# A nanobody interface on an Acidaminobacter thiamine-binding domain protein

The nanobody covers a surface of loops and helices on a thiamine-binding protein domain-containing protein from Acidaminobacter. This surface includes a loop with hydrophobic side chains and accessible backbone, an acidic stretch running into a helix, and a segment near the amino terminus.

Target sequence: MSSMGKAAGLVGAQVIFTPVQTSDVEAAVESALKVIHEFPLSIETNAMATLIRGDLETILDMVSALYKAMDSQGVFTLDIRLSNTCGI

Starting nanobody: DVQLQESGGGLVQAGGSLRLSCAASGSISSFNTVGWWRQAPGKEREFVARIDRSGDIALADSVKGRFTISIDSAENTLALQMNRLKPEDTAVYYCFAVDGSPYWGQGTQVTVSS

Folding the sequences together gives this model.
């Protein structure tokens, strides 16, 4: 069972960015979303999380860039859940 | 600091073909991922096609069988061959590259008239 998508397949990611000890949570979240949206990924954002689909290396590049960009602005936690179940 | 420049867009009748090119200031084959997205007026951006560093290709379902993505190593360009164009392919097409950071071109307009 190899499917065409498994080796180069879609990876799902759930991203939760939680700013901590900031007076403007909305601005921090907007900044994080701007970084995420710069990447060539499929992105859906709801009240609880940002849902992402794309290739693994692009997702990992995005996570690294997001962490670095937000690290320069304040304190946060960042939760990332990766899954290979999206393509079935 | 990578610069990307698209070319080859234009006006074409339905059923026709266009070839888009994207020139890069660095080696196009060295990026983790290179490809194309598009955005029609008033709509969300849409994935079209990409090649990763391993040479694996992905295309959007809406363009499979009609579009081909390739790298021309001699000219250091990324190409998108678009055949059997439909009016719904009308959009600004953007080249992108990712290597730690994302890079986007300025876009080239493709208009498909019926």
């Amino acid at each position: 069972m190899s499917s065409m998508g498994k080796a180069a397949g879609l990876v799902g990611a759930q991203v939760i960015f939680t700013p901590v000890q900031t007076s403007d949570v909305e601005a921090a979240v907007e900044s994080a979303l701007k970084v995420i949206h710069e990447f060539p990924l499929s992105i859906e954002t709801n009240a609880m999380a940002t849902l992402i689909r794309g290739d693994l290396e692009t997702i990992l590049d995005m996570v690294s860039a997001l962490y670095k960009a937000m690290d320069s602005q304040g304190v946060f936690t960042l939760d990332i859940r990766l899954s290979n179940t999206c393509g079935i | 600091d990578v610069q990307l420049q698209e070319s080859g867009g234009g006006l074409v009748q339905a059923g026709g073909s266009l070839r888009l090119s994207c020139a890069a200031s660095g080696s196009i084959s060295s990026f983790n991922t290179v490809g194309w997205w598009r955005q029609a007026p008033g709509k969300e951006r849409e994935f079209v096609a990409r090649i990763d560093r391993s040479g694996d290709i992905a295309l959007a379902d809406s363009v499979k069988g009609r579009f081909t993505i390739s790298i021309d190593s001699a000219e250091n360009t990324l190409a998108l061959q678009m055949n059997r164009l439909k009016p719904e392919d009308t959009a600004v097409y953007y080249c992108f590259a990712v290597d730690g950071s994302p890079y986007w071109g300025q876009g080239t307009q493709v208009t498909v008239s019926s």

Nothing here is measured in a laboratory: structures and outcomes alike come from a model's predictions of the interface. Residues are numbered sequentially along each chain, without an antibody numbering scheme. Each mutant is made from and compared with the template, meaning the best design so far.

## CDR3 and CDR1 contacts

The first mutant changes binder proline 102 to serine. This CDR3 proline rests against target Glu38 and Phe39. The edit is predicted to impair binding severely. No reliable pose emerges, so the reason is uncertain, but the ring may supply both nonpolar contact and loop rigidity.

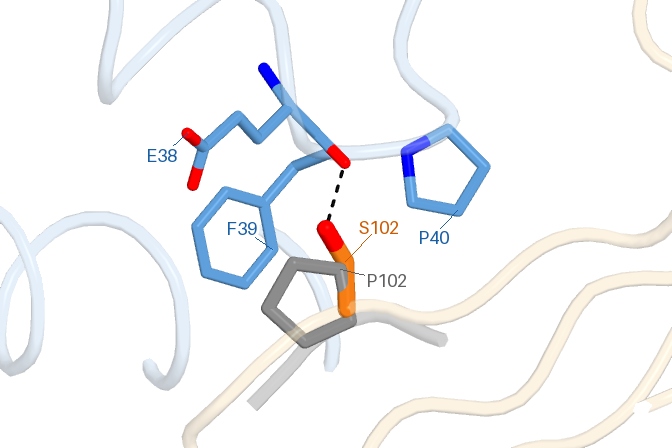
Proline 102 to serine, with the old side chain gray, the new one orange, and target Glu38, Phe39 and Pro40 blue. Only one of the repeated predictions is pictured each time, with dashes for its possible hydrogen bonds; only those that persist from model to model count as bonds in the text.

In CDR1, threonine 33 to glutamine replaces a residue that hydrogen-bonds to target Thr58. The mutant ranks about the same and is not kept. Glutamine preserves the bond and contacts target Asp55, while binder Val98 loses touch with target Phe39, changes that may offset each other.

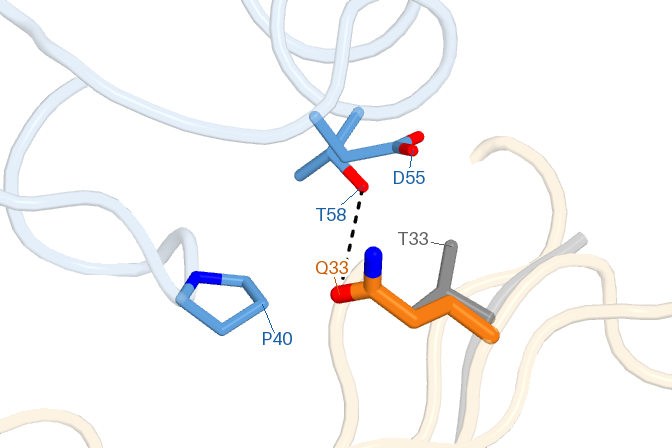
Threonine 33 to glutamine, with target Pro40, Asp55 and Thr58.

Proline 102 to alanine again removes the ring that lies against target Glu38 and Phe39. This edit is expected to hurt. The binder cannot be placed with confidence, and the results for both small replacements suggest a need for proline's shape or backbone constraint.

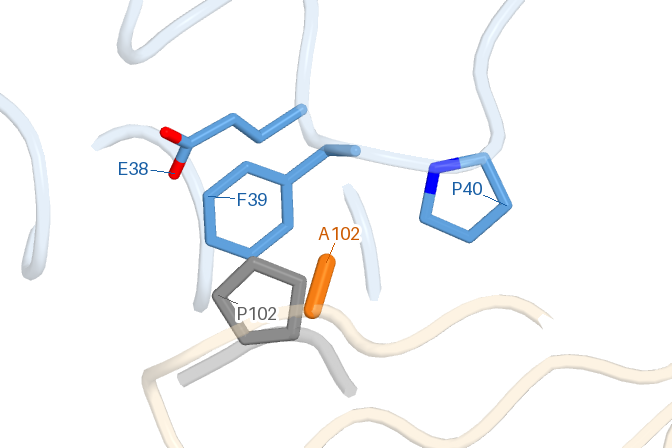
Proline 102 to alanine, beside target Glu38, Phe39 and Pro40.

Phenylalanine 96 to leucine alters a CDR3 residue that sits against target Pro40. The mutant ranks far worse. There is no dependable pose, and therefore no new contacts to explain the result; leucine may fit this particular space poorly.

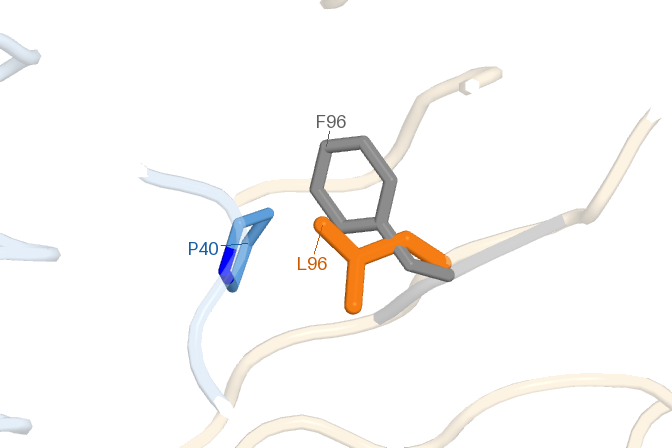
Phenylalanine 96 to leucine, overlaid on the template's pose, with target Pro40.

## CDR2 and the middle of CDR3

Arginine 50 to phenylalanine replaces a CDR2 residue that forms a salt bridge with target Asp55 and a hydrogen bond to the backbone of target Ala8. The edit is predicted to improve binding, and the mutant becomes the template. The ring lies against target Leu10 and Asp55. Covering this partly nonpolar patch may be worth more than polar bonds that compete with water.

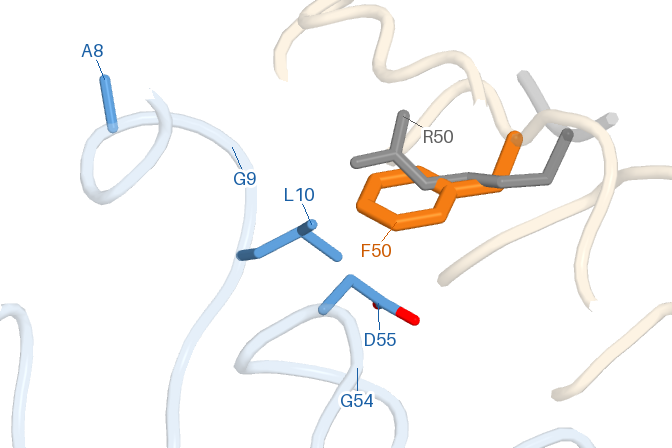
Arginine 50 to phenylalanine, with target Ala8, Gly9, Leu10, Gly54 and Asp55.

Valine 98 to glycine removes a CDR3 side chain that contacts target Phe39, Pro40 and Asp61. It is predicted to be very harmful. The complex has no reliable arrangement, possibly because glycine leaves a cavity between the target's loop and helix and makes CDR3 more flexible.

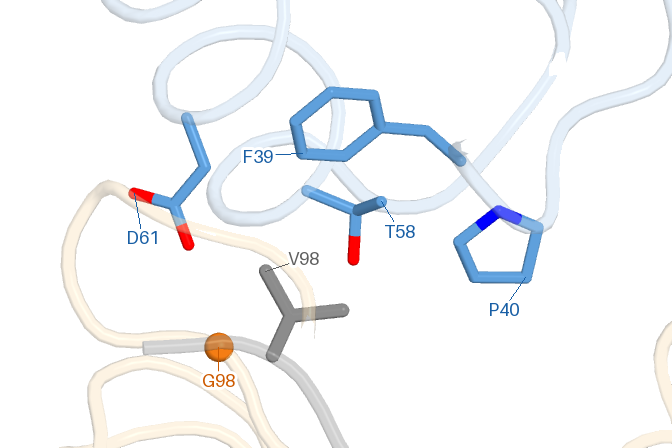
Valine 98 to glycine, among target Phe39, Pro40, Thr58 and Asp61.

Serine 54 to aspartate adds a charge at a CDR2 position with no persistent target contact. The edit is predicted to be harmless, and the template stays unchanged. Aspartate also finds no steady partner, so it probably faces solvent.

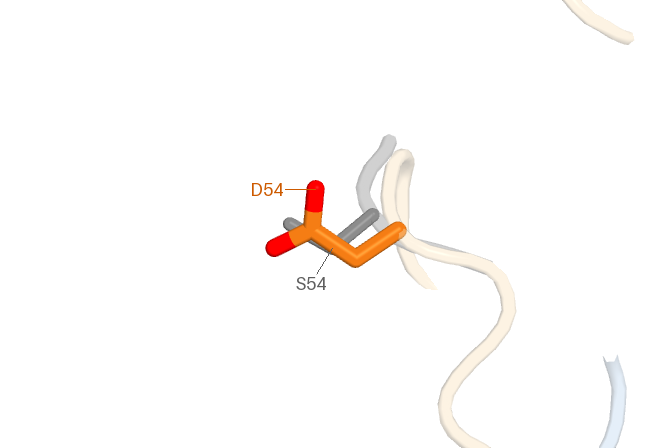
Serine 54 to aspartate, with no target residue near enough to draw.

Asparagine 32 to glutamate changes a CDR1 residue that hydrogen-bonds to target Asp61. The ranking hardly moves, and the edit is not kept. Glutamate touches target Glu57, close to the like charges of that residue and Asp61. Binder Asp52 also approaches target Asp55, and binder Val98 trades target Phe39 for Thr58. The new packing may balance the repulsion.

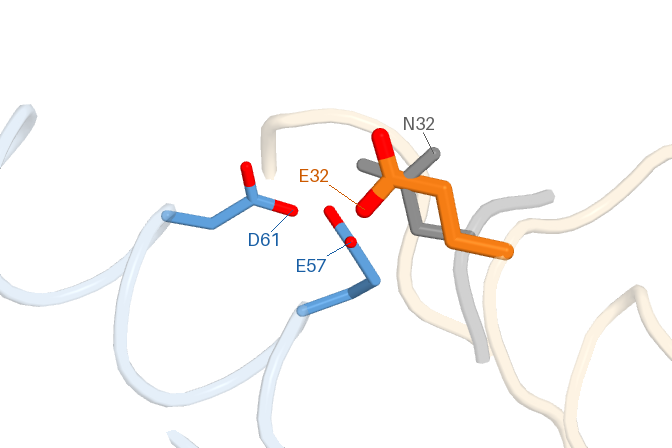
Asparagine 32 to glutamate, with target Glu57 and Asp61.

## The acidic stretch and the amino-terminal segment

Glycine 100 to tryptophan adds a side chain where the CDR3 backbone hydrogen-bonds to target Asp61. The mutant ranks far below the template. The bond survives and tryptophan meets target Ser64, so the contacts do not explain the drop. The loop may need a backbone conformation that glycine adopts most easily.

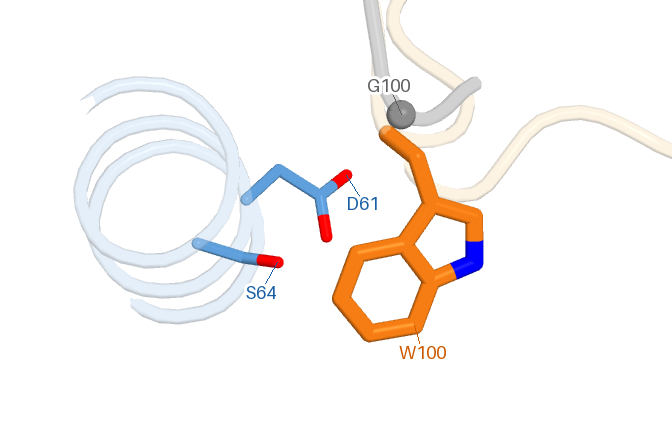
Glycine 100 to tryptophan, beside target Asp61 and Ser64.

Threonine 33 to histidine replaces a residue that, in this template, touches and hydrogen-bonds to target Asp55. The edit is expected to hurt considerably. Histidine keeps both interactions and reaches target Glu57. Elsewhere, binder Ala58 meets target Ala8 and binder Phe50 leaves target Leu10. The rigid ring may shift the interface in a way that flexible glutamine does not.

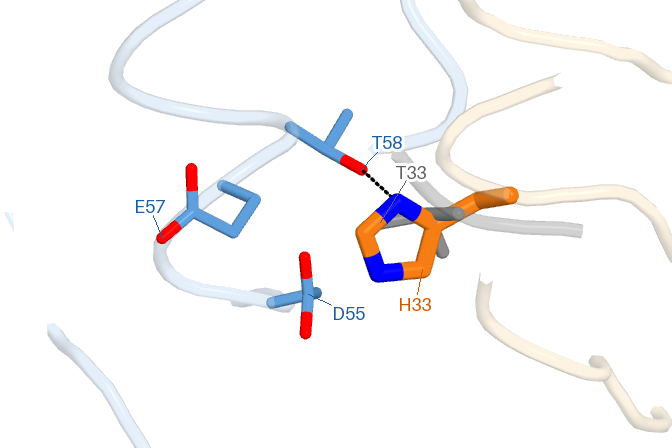
Threonine 33 to histidine, with target Asp55, Glu57 and Thr58.

Alanine 58 to glycine changes a CDR2 residue that only grazes target Gly9. The mutant ranks better and becomes the template. Glycine just brushes target Ala8, but other contacts appear: binder Asn32 settles against target Asp61, binder Thr33 meets target Thr58, and binder Trp37 hydrogen-bonds to the backbone of target Pro40. Removing the methyl group may let the nanobody sit more snugly.

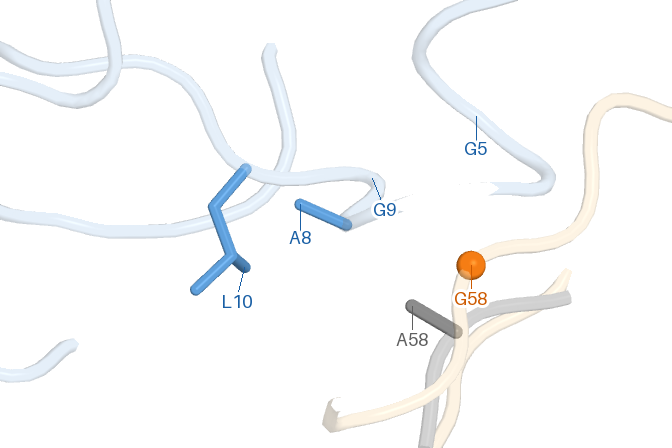
Alanine 58 to glycine, near target Gly5, Ala8, Gly9 and Leu10.

Glycine 100 to leucine returns to the residue whose backbone bonds to target Asp61. It is predicted to impair binding. The bond again persists, although binder Thr33 loses contact with target Thr58. As with tryptophan, a bulky side chain may distort a turn suited to glycine.

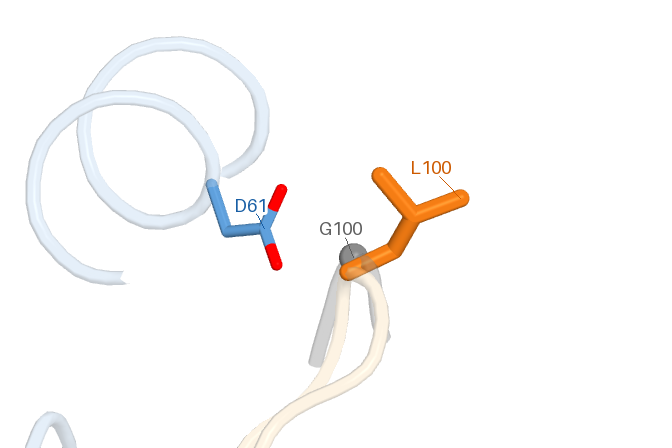
Glycine 100 to leucine, with target Asp61.

Asparagine 32 to glutamate recurs on the present template, where asparagine both hydrogen-bonds to and rests against target Asp61. This time it is predicted to be very harmful. Glutamate lies near the negative charges of target Glu57 and Asp61 without its earlier packing. Binder Thr33 also loses target Thr58, and binder Asp52 loses target Glu57. The repulsion now seems uncompensated, which illustrates how an edit's effect can depend on its template.

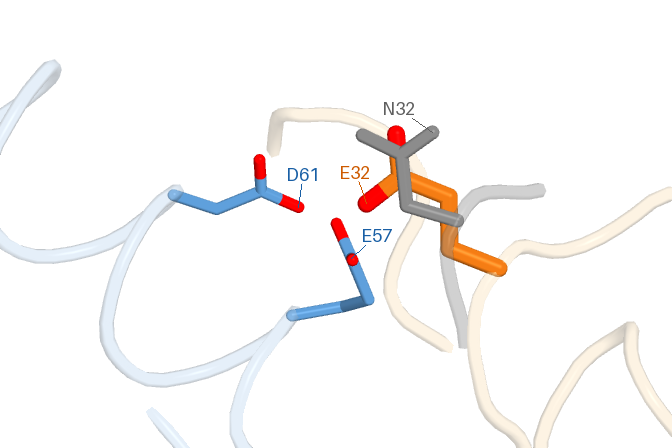
Asparagine 32 to glutamate, beside target Glu57 and Asp61.

Phenylalanine 50 to arginine restores the starting residue where the ring now covers target Gly9 and Asp55. The reversal ranks worse. Arginine touches Asp55 and regains the salt bridge, but binder Asn32, Thr33 and Phe47 lose their packing against target Asp61, Thr58 and Leu10, respectively. The charge pair apparently cannot make up for the looser fit.

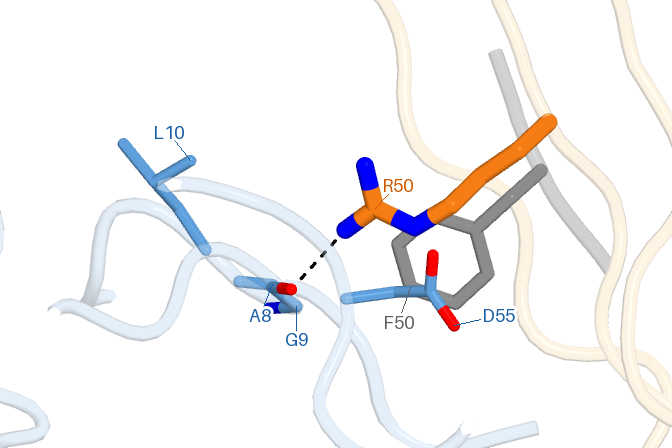
Phenylalanine 50 to arginine, with target Ala8, Gly9, Leu10 and Asp55.

## Around target Pro40 and Asp55

Phenylalanine 96 to threonine replaces the ring lying against target Pro40. The edit is predicted to be helpful and enters the template. Threonine keeps that contact, yet the three interactions that appear with binder Gly58 are lost, so the contacts do not explain the gain. Its compact, beta-branched shape may suit the local backbone better than phenylalanine or leucine, although the leucine result comes from a different template.

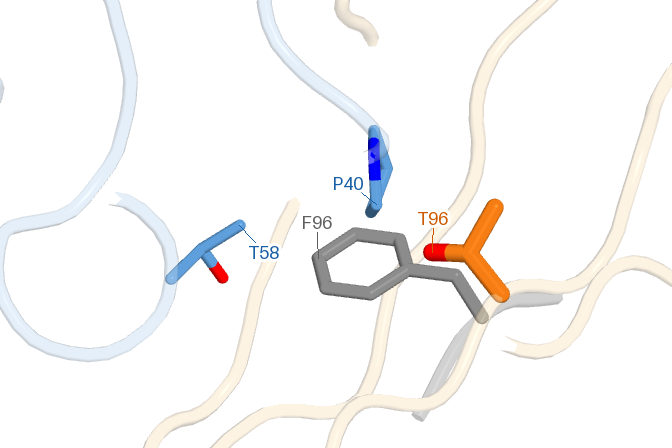
Phenylalanine 96 to threonine, with target Pro40 and Thr58.

Threonine 33 to aspartate changes the residue that touches and hydrogen-bonds to target Asp55. The mutant ranks below the template. Aspartate bonds to target Thr58 and still touches Asp55, but both it and binder Asp52 now bring negative charge close to that target carboxylate. Repulsion is the likely cost.

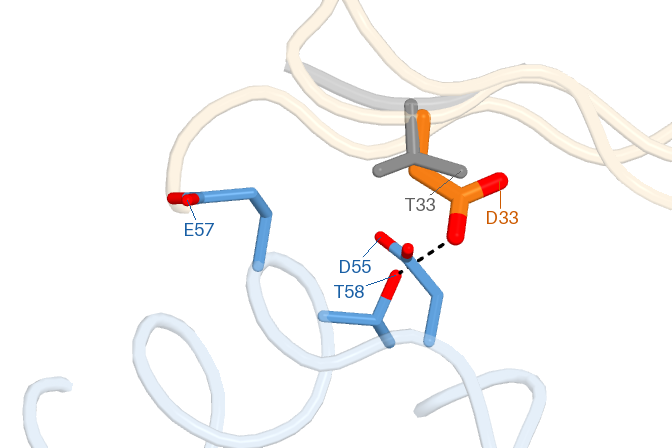
Threonine 33 to aspartate, among target Asp55, Glu57 and Thr58.

Serine 101 to asparagine alters a CDR3 residue in glancing contact with target Phe39. It is expected neither to help nor to hurt, and is not kept. Asparagine makes the same marginal contact, suggesting that neither side chain contributes much.

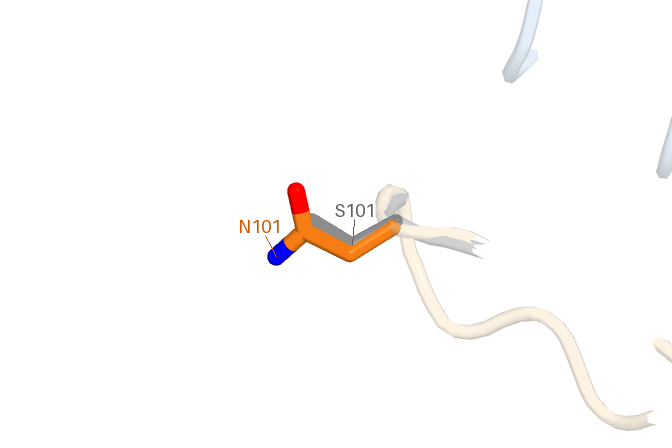
Serine 101 to asparagine, with no target residue close enough to draw.

## The whole interface

The best design carries arginine 50 to phenylalanine, alanine 58 to glycine and phenylalanine 96 to threonine. It ranks far better than the starting nanobody, and its interface is predicted with confidence.

Final nanobody: DVQLQESGGGLVQAGGSLRLSCAASGSISSFNTVGWWRQAPGKEREFVAFIDRSGDIGLADSVKGRFTISIDSAENTLALQMNRLKPEDTAVYYCTAVDGSPYWGQGTQVTVSS

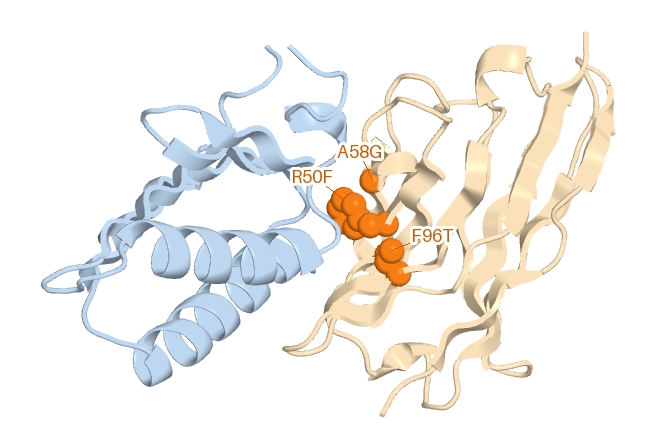
The final complex, with the target pale blue, the binder pale orange, and side chains that differ from the start as orange spheres.

The predictions favor a binder that surrounds target Phe39 and Pro40 with closely fitting, largely nonpolar groups. In CDR3, this means valine at 98, proline at 102 and a compact threonine at 96. Binder Trp37 and Trp104 add packing, while binder Arg45 and Trp104 hydrogen-bond to the target backbone, although no mutant tests these framework residues.

Along the acidic stretch, the predictions favor neutral hydrogen-bonding partners: binder Asn32 and the Gly100 backbone for target Asp61, and binder Thr33 for target Asp55. Toward the target's amino-terminal segment, they prefer phenylalanine at binder position 50, even at the cost of a salt bridge, and glycine at 58.

The binder changes that the predictions disfavor are negative charge at 33 and, depending on the template, at 32; histidine at 33; leucine at 96; bulky side chains at 100; and small replacements for Val98 or Pro102.